Editing a minibinder against a bacterial four helix bundle protein

A phenylalanine stood out on the helical surface of the target, a bacterial four helix bundle protein, with an isoleucine beside it and charged side chains on either flank. The starting binder, 86 residues long, met this site with its second and third helices and the loop between them. All structures and binding outcomes described here were computed by a predictive model, and none was measured.

Target sequence: MATIEKFEDIKSWQKARDLCKSINTLTNKSEFARDWSLKDQIKRSSGSSMDNIAEGFDRNSTKEFRQYLFISKASTSEVKSQLYRALDQEYITKDEFNKAFVLATDVSKLIGGLLNYLKDKNIRKIN

Starting binder: MAKKKSDDKELTAAEQARLESLVDRLQAFDDDVRAGRGSRSAERRADRLMAEALEILDDYDFDEDDELTARFYRLYARALRRKRAR

Co-folded model of the target and the binder:
Amino acid sequence: MATIEKFEDIKSWQKARDLCKSINTLTNKSEFARDWSLKDQIKRSSGSSMDNIAEGFDRNSTKEFRQYLFISKASTSEVKSQLYRALDQEYITKDEFNKAFVLATDVSKLIGGLLNYLKDKNIRKIN
Amino acid sequence: MAKKKSDDKELTAAEQARLESLVDRLQAFDDDVRAGRGSRSAERRADRLMAEALEILDDYDFDEDDELTARFYRLYARALRRKRAR
């Protein structure tokens, strides 16, 4: 059974990294890039989704880790809302929206699973 | 002291009411900031409210989809991003 020895092993972090890559690609499209405010907001939210998982893992307690995971989950929800704003402004296509939205949804689900795992501090392992 | 680390994993009625009040006040502050009416004193007050909410939440294991907790962490994440943007 695999154990988590470093934050790069965490599935939600890996998926949040994929989300960040998708957001970076989308925000470099010419119309999106010109909206500096929304671009800045969604890049910060997606970065927060990714980085808080890593920061939480490096804490010494499960309580602190769970707190950072809740922050990450909330930031992921902000990304989902901002994707609607980008879609409504026609900065991204419906297909681009759907792909990024699925990534954000997957991040949220994986964080939720990890939160549930950490609720019971027993030796259950994430596979 | 008897309330911390409760085995039944439920907030007392008083804790529930206080957390709801804290979250409502934090929502009001967030609304003011988004409308351009924020101030340093209001921000310091919000920081104290967030710390109090975290103390209440620290004693219990909440489900990942608990509505009140989700409302709080959304506000908390926004507050952290505001501080980092400065």
């Amino acid at each position: 059974m695999a154990t988590i020895e470093k934050f790069e092993d965490i599935k939600s972090w890996q998926k949040a990294r994929d989300l960040c890559k998708s957001i970076n690609t989308l925000t470099n499209k010419s119309e999106f890039a010109r909206d500096w405010s929304l671009k800045d907001q969604i890049k910060r939210s997606s970065g927060s989704s990714m980085d808080n998982i890593a920061e939480g893992f490096d804490r010494n307690s499960t309580k602190e880790f769970r707190q950072y995971l809740f922050i990450s989950k909330a930031s992921t929800s902000e990304v989902k809302s901002q994707l609607y704003r980008a879609l409504d402004q026609e900065y991204i296509t419906k297909d681009e929206f759907n792909k990024a939205f699925v990534l954000a949804t997957d991040v949220s689900k994986l964080i939720g699973g990890l939160l549930n795992y950490l609720k019971d501090k027993n030796i259950r392992k994430i596979n | 002291m008897a309330k911390k680390k409760s085995d039944d994993k439920e907030l007392t009625a008083a804790e529930q009411a206080r957390l709801e009040s804290l979250v409502d006040r934090l929502q009001a502050f967030d609304d003011d900031v988004r409308a351009g009416r924020g101030s340093r004193s209001a921000e310091r007050r919000a920081d104290r409210l967030m710390a109090e909410a975290l103390e209440i939440l620290d004693d219990y294991d909440f489900d990942e989809d608990d509505e009140l907790t989700a409302r709080f962490y959304r506000l908390y994440a926004r507050a952290l991003r505001r501080k980092r943007a400065r």

Each round was made from, and compared with, the best design so far, called the incumbent.

Round 1. A77W, in helix 3, gave a predicted loss of binding. Binder Ala77 had only grazed target Ile71 and Ser75, and with tryptophan there the binder could not be placed reliably. The large ring probably lacked room against the target helix. The starting design remained the incumbent.

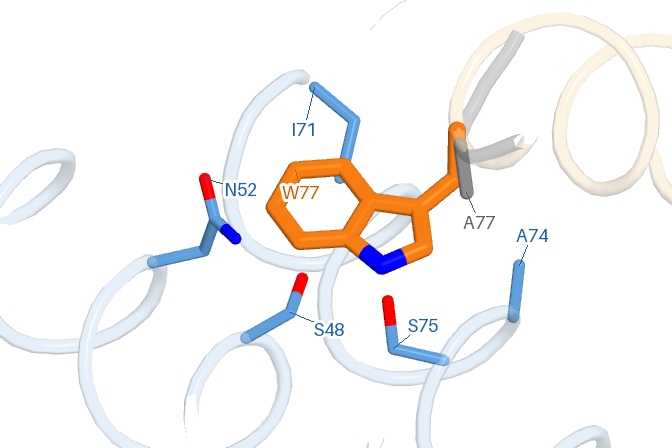
A77W laid onto the earlier pose, with the old side chain in gray, the new one in orange, and target Ser48, Asn52, Ile71, Ala74 and Ser75 in blue. Each close-up shows one of several predicted models, with close polar atoms joined by dashes; the description keeps to bonds found in a majority of the models.

Round 2. Y76K, in helix 3, left predicted binding essentially unchanged. Lysine lay against target Ile71 as tyrosine had, which suggested that its carbon chain could stand in for the ring. The edit was not kept.

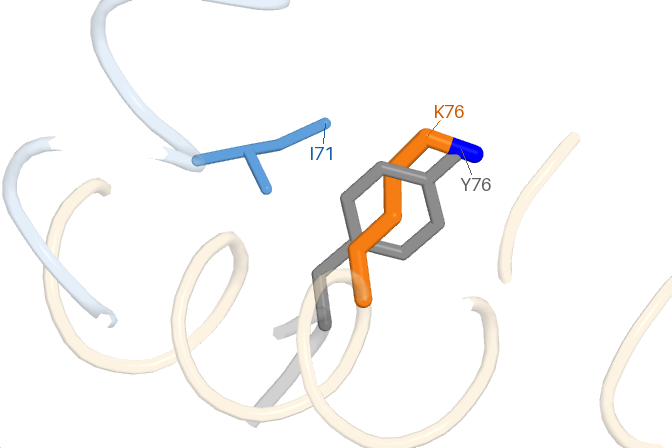
Y76K beside target Ile71.

Round 3. With A77Q, computed binding went down. Alanine's light contact with target Ile71 and Ser75 gave way to an uncertain binding arrangement. Glutamine is flexible and polar, so the fault it shared with tryptophan was probably its greater size than alanine. Binder Ala77 stayed.

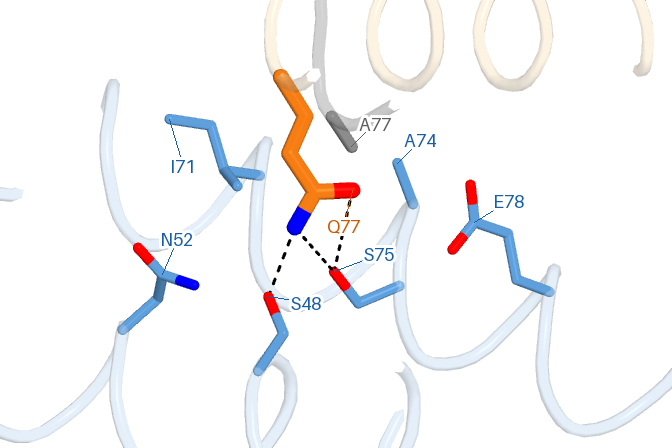
A77Q among target Ile71, Ala74, Ser75 and Glu78.

Round 4. E64A, in the loop between helices 2 and 3, improved predicted binding. Binder Glu64 had formed a salt bridge with target Lys73 while resting on Gly112 and Leu115. Alanine gave up the bridge, kept the packing and added a backbone hydrogen bond to target Asn116; elsewhere, binder Arg74 settled against target Ala74. A small, uncharged side chain may have let the loop sit better on this nonpolar patch. The variant became the incumbent.

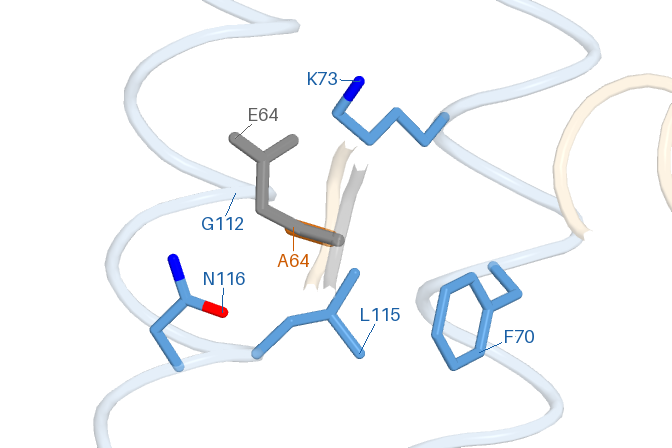
E64A with target Lys73, Gly112, Leu115 and Asn116.

Round 5. D61P, in the same loop, brought a large predicted loss. Binder Asp61 had leaned on target Lys119 and made a backbone hydrogen bond to it, whereas the proline variant had no dependable placement. Proline restricts the backbone and lacks an amide hydrogen, either of which could have upset the loop. It was discarded.

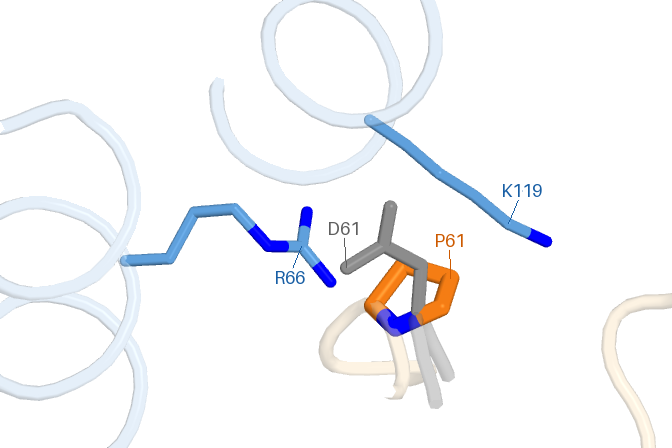
D61P laid onto the earlier pose, near target Arg66 and Lys119.

Round 6. D7S near the amino terminus, D61N in the connecting loop and F72Y in helix 3 were together expected to reduce affinity sharply. Of the original binder residues, only Asp61 had a steady partner, target Lys119. The variant yielded no trustworthy complex, so its contacts could not show which edit did the harm. The incumbent stood.

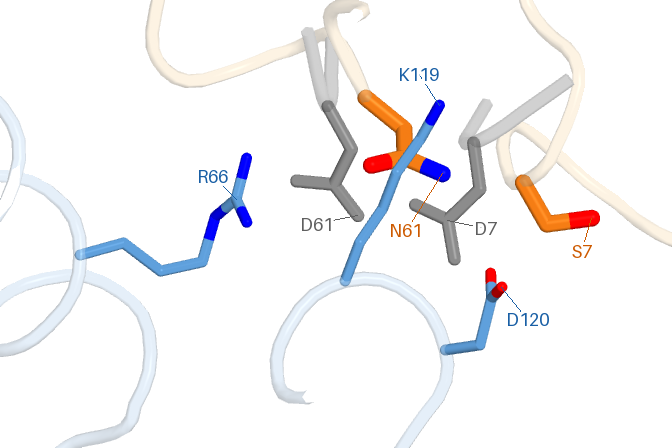
D61N and D7S laid onto the earlier pose, with target Arg66, Lys119 and Asp120.

Round 7. D61N and F62P in the loop, with L80Q in helix 3, produced a predicted gain. Binder Asn61 kept aspartate's contacts with target Lys119 and added hydrogen bonds to that residue's backbone and to target Arg66. Binder Pro62 retained a backbone hydrogen bond to Arg66 and newly rested against target Phe70. Binder Gln80 brushed target Asn52 and Ile71, where leucine had brushed only Ile71, and binder Arg74 eased off target Ala74. No single edit could be credited, though asparagine at 61 was evidently acceptable in this company. All three were carried forward.

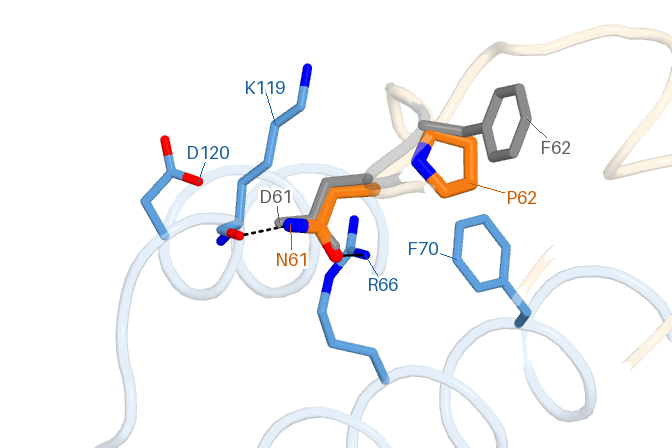
D61N and F62P with target Arg66, Phe70, Lys119 and Asp120.

Round 8. Y76M sent computed binding up. Methionine covered target Ile71 as tyrosine had, while binder Gln80 gained a hydrogen bond to target Asn52 and binder Asn61 lost the one from its own backbone to target Lys119. A flexible, uncharged chain may have suited Ile71 better than either a rigid ring or lysine, letting helix 3 settle. This design became the incumbent.

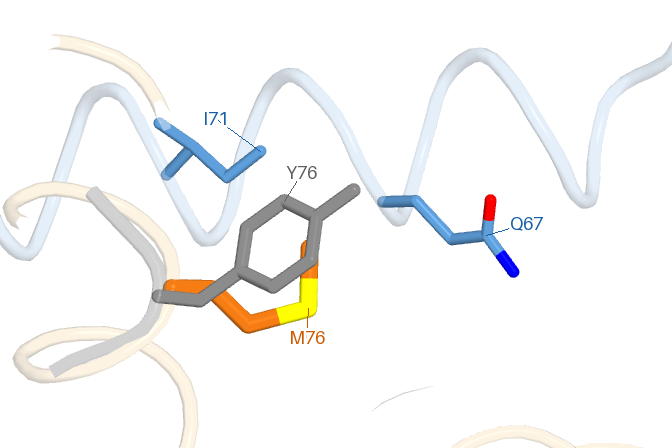
Y76M beside target Gln67 and Ile71.

Round 9. R74A, in helix 3, made no appreciable difference to predicted binding. Both side chains only skimmed target Ala74 and Glu78, suggesting a peripheral position. Binder Arg78 lost its salt bridge to target Glu78, while binder Asn61 regained its backbone hydrogen bond to target Lys119. The edit was set aside.

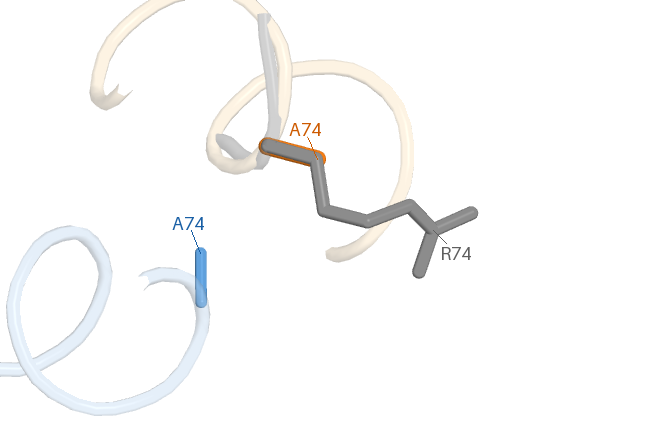
Binder edit R74A beside the target's own Ala74.

Round 10. D58E in helix 2, with Y73F and A77L in helix 3, greatly reduced predicted binding. At binder position 58, packing and a salt bridge with target Lys63 gave way to a backbone hydrogen bond. Binder Phe73 kept tyrosine's contacts with target Gln67 and Phe70 but lost Ile71. Binder Leu77 pressed on target Ile71, Ala74 and Ser75, which alanine had scarcely reached. Binder Arg81 also came close to the like charge of target Arg44, and binder Asn61 lost its bond to the target Lys119 backbone. Leucine may have wedged the helix out of position, but its effect was not isolated. None of the edits was kept.

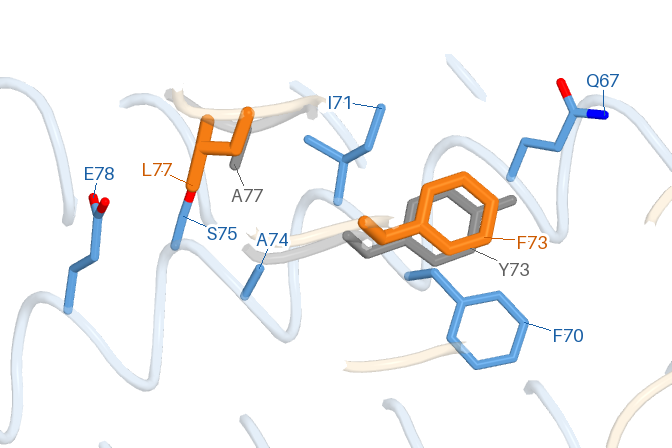
Y73F and A77L with target Gln67, Phe70, Ile71, Ala74 and Ser75.

Round 11. R84H, near the end of helix 3, was expected to reduce affinity. Binder Arg84 had formed a salt bridge with target Glu55, and histidine found no lasting contact. Being shorter and mostly neutral, it probably lacked both the reach and the charge. Arginine was retained.

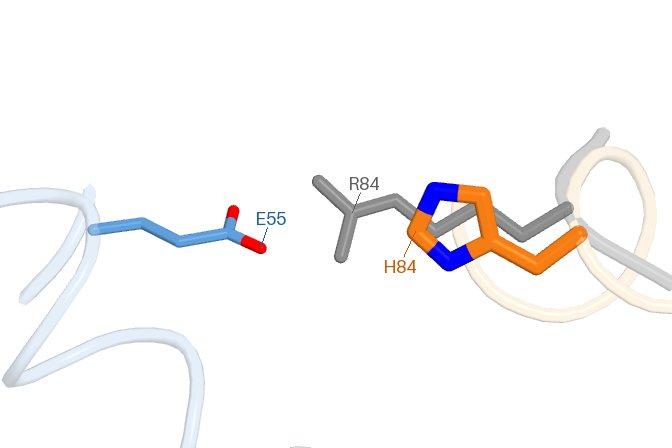
R84H near target Glu55.

Round 12. Computed binding fell steeply with A77F. Binder Ala77 had sat lightly against target Ile71, Ala74 and Ser75, and phenylalanine left the complex without a reliable arrangement. This again pointed to a gap too narrow for a larger residue, and the incumbent held.

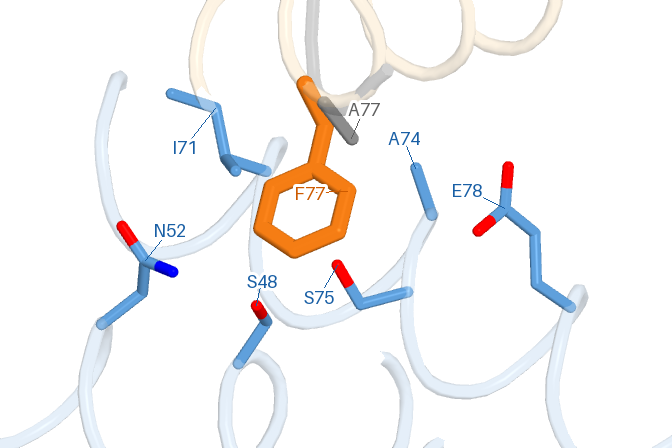
A77F laid onto the earlier pose, among target Ser48, Asn52, Ile71, Ala74 and Ser75.

Round 13. After A70N, in helix 3, predicted binding stayed about level. Alanine had made no consistent contact, and asparagine just reached target Phe70 and Lys73. Binder Asn61 recovered its backbone hydrogen bond to target Lys119, but these additions apparently counted for little. The edit was not adopted.

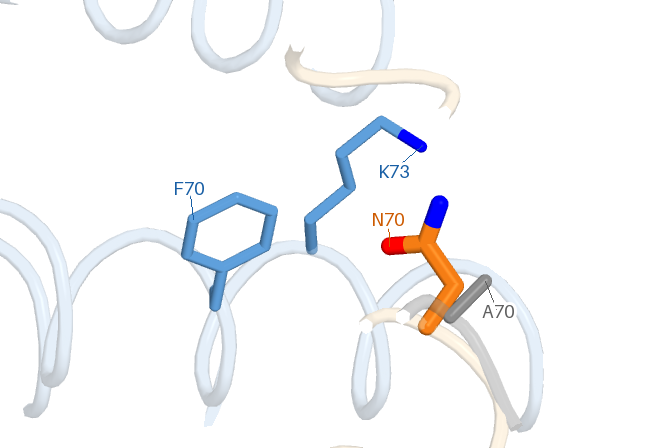
Binder edit A70N near target Phe70 and Lys73.

Round 14. Q80L, which restored the starting residue, caused a large predicted loss. The hydrogen bond from binder Gln80 to target Asn52 disappeared, leaving leucine in faint contact with target Ile71. This reversal isolated one edit of round 7 and showed that glutamine mattered in the current design, probably because its amide could pair with the target's. Gln80 stayed.

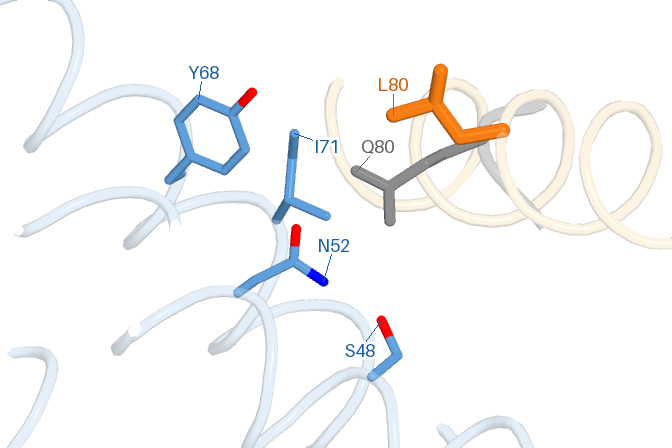
Q80L with target Ser48, Asn52, Tyr68 and Ile71.

Round 15. A64I, in the loop, reduced predicted binding. Isoleucine still lay on target Gly112 and Leu115, but the backbone hydrogen bond to target Asn116 was lost, even as binder Asn61 regained its own to target Lys119. Glutamate had also lacked the Asn116 bond, so small size seemed more important than added nonpolar surface. Alanine was kept.

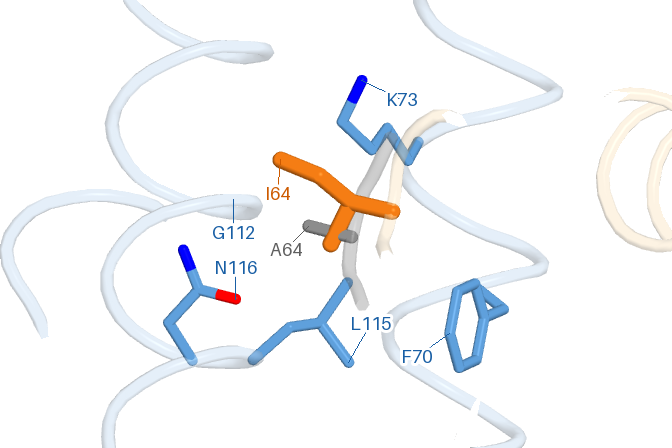
A64I with target Phe70, Gly112, Leu115 and Asn116.

Round 16. R78H, in helix 3, left computed binding much the same. Binder Arg78 had lain against target Glu78 in a salt bridge, and histidine offered a hydrogen bond instead. A polar contact apparently sufficed, perhaps because binder Arg81 also paired with that glutamate. The incumbent was not replaced.

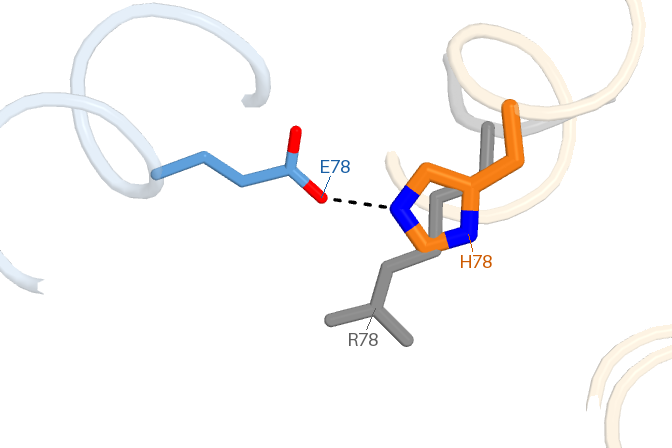
Binder edit R78H beside target Glu78.

The best design was the one from round 8, carrying D61N, F62P, E64A, Y76M and L80Q. Its predicted binding was greatly improved over the start, and its interface was modelled with confidence.

Final binder: MAKKKSDDKELTAAEQARLESLVDRLQAFDDDVRAGRGSRSAERRADRLMAEALEILDDYNPDADDELTARFYRLMARAQRRKRAR

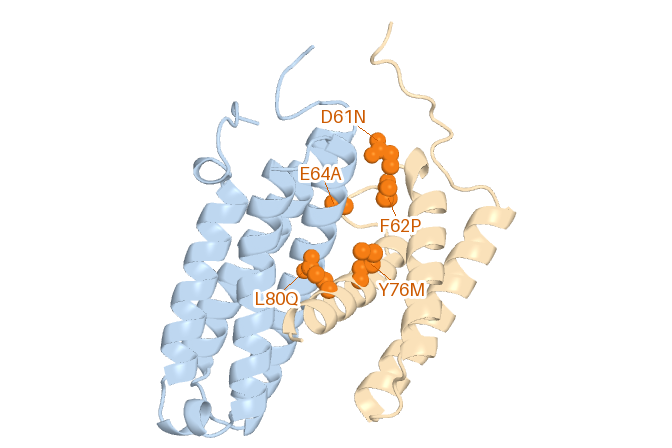
The final complex, with the target in pale blue, the binder in pale orange and the side chains that differ from the start as orange spheres.

Against this target, the predictions favored a nonpolar center flanked by polar contacts. Binder Pro62, Thr69, Tyr73 and Met76 covered target Phe70 and Ile71, with flexible, uncharged methionine the best residue tried at 76. Further along helix 3, they favored glutamine at 80 for target Asn52 and a long, positive side chain at 84 for target Glu55. In the loop, they favored a small residue at 64, whose backbone could reach target Asn116, while binder Asn61 and Pro62, never tested singly, held target Arg66. Salt bridges from binder Asp58, Asp63 and Arg81 to target Lys63, Lys119 and Glu78, respectively, also lined the interface, though their separate worth was not established. Binder positions 70, 74 and 78 tolerated the substitutions tried. The predictions argued against proline at 61, bulk at 64, leucine at 80, histidine at 84 and, most consistently, any of the larger replacements for alanine at 77.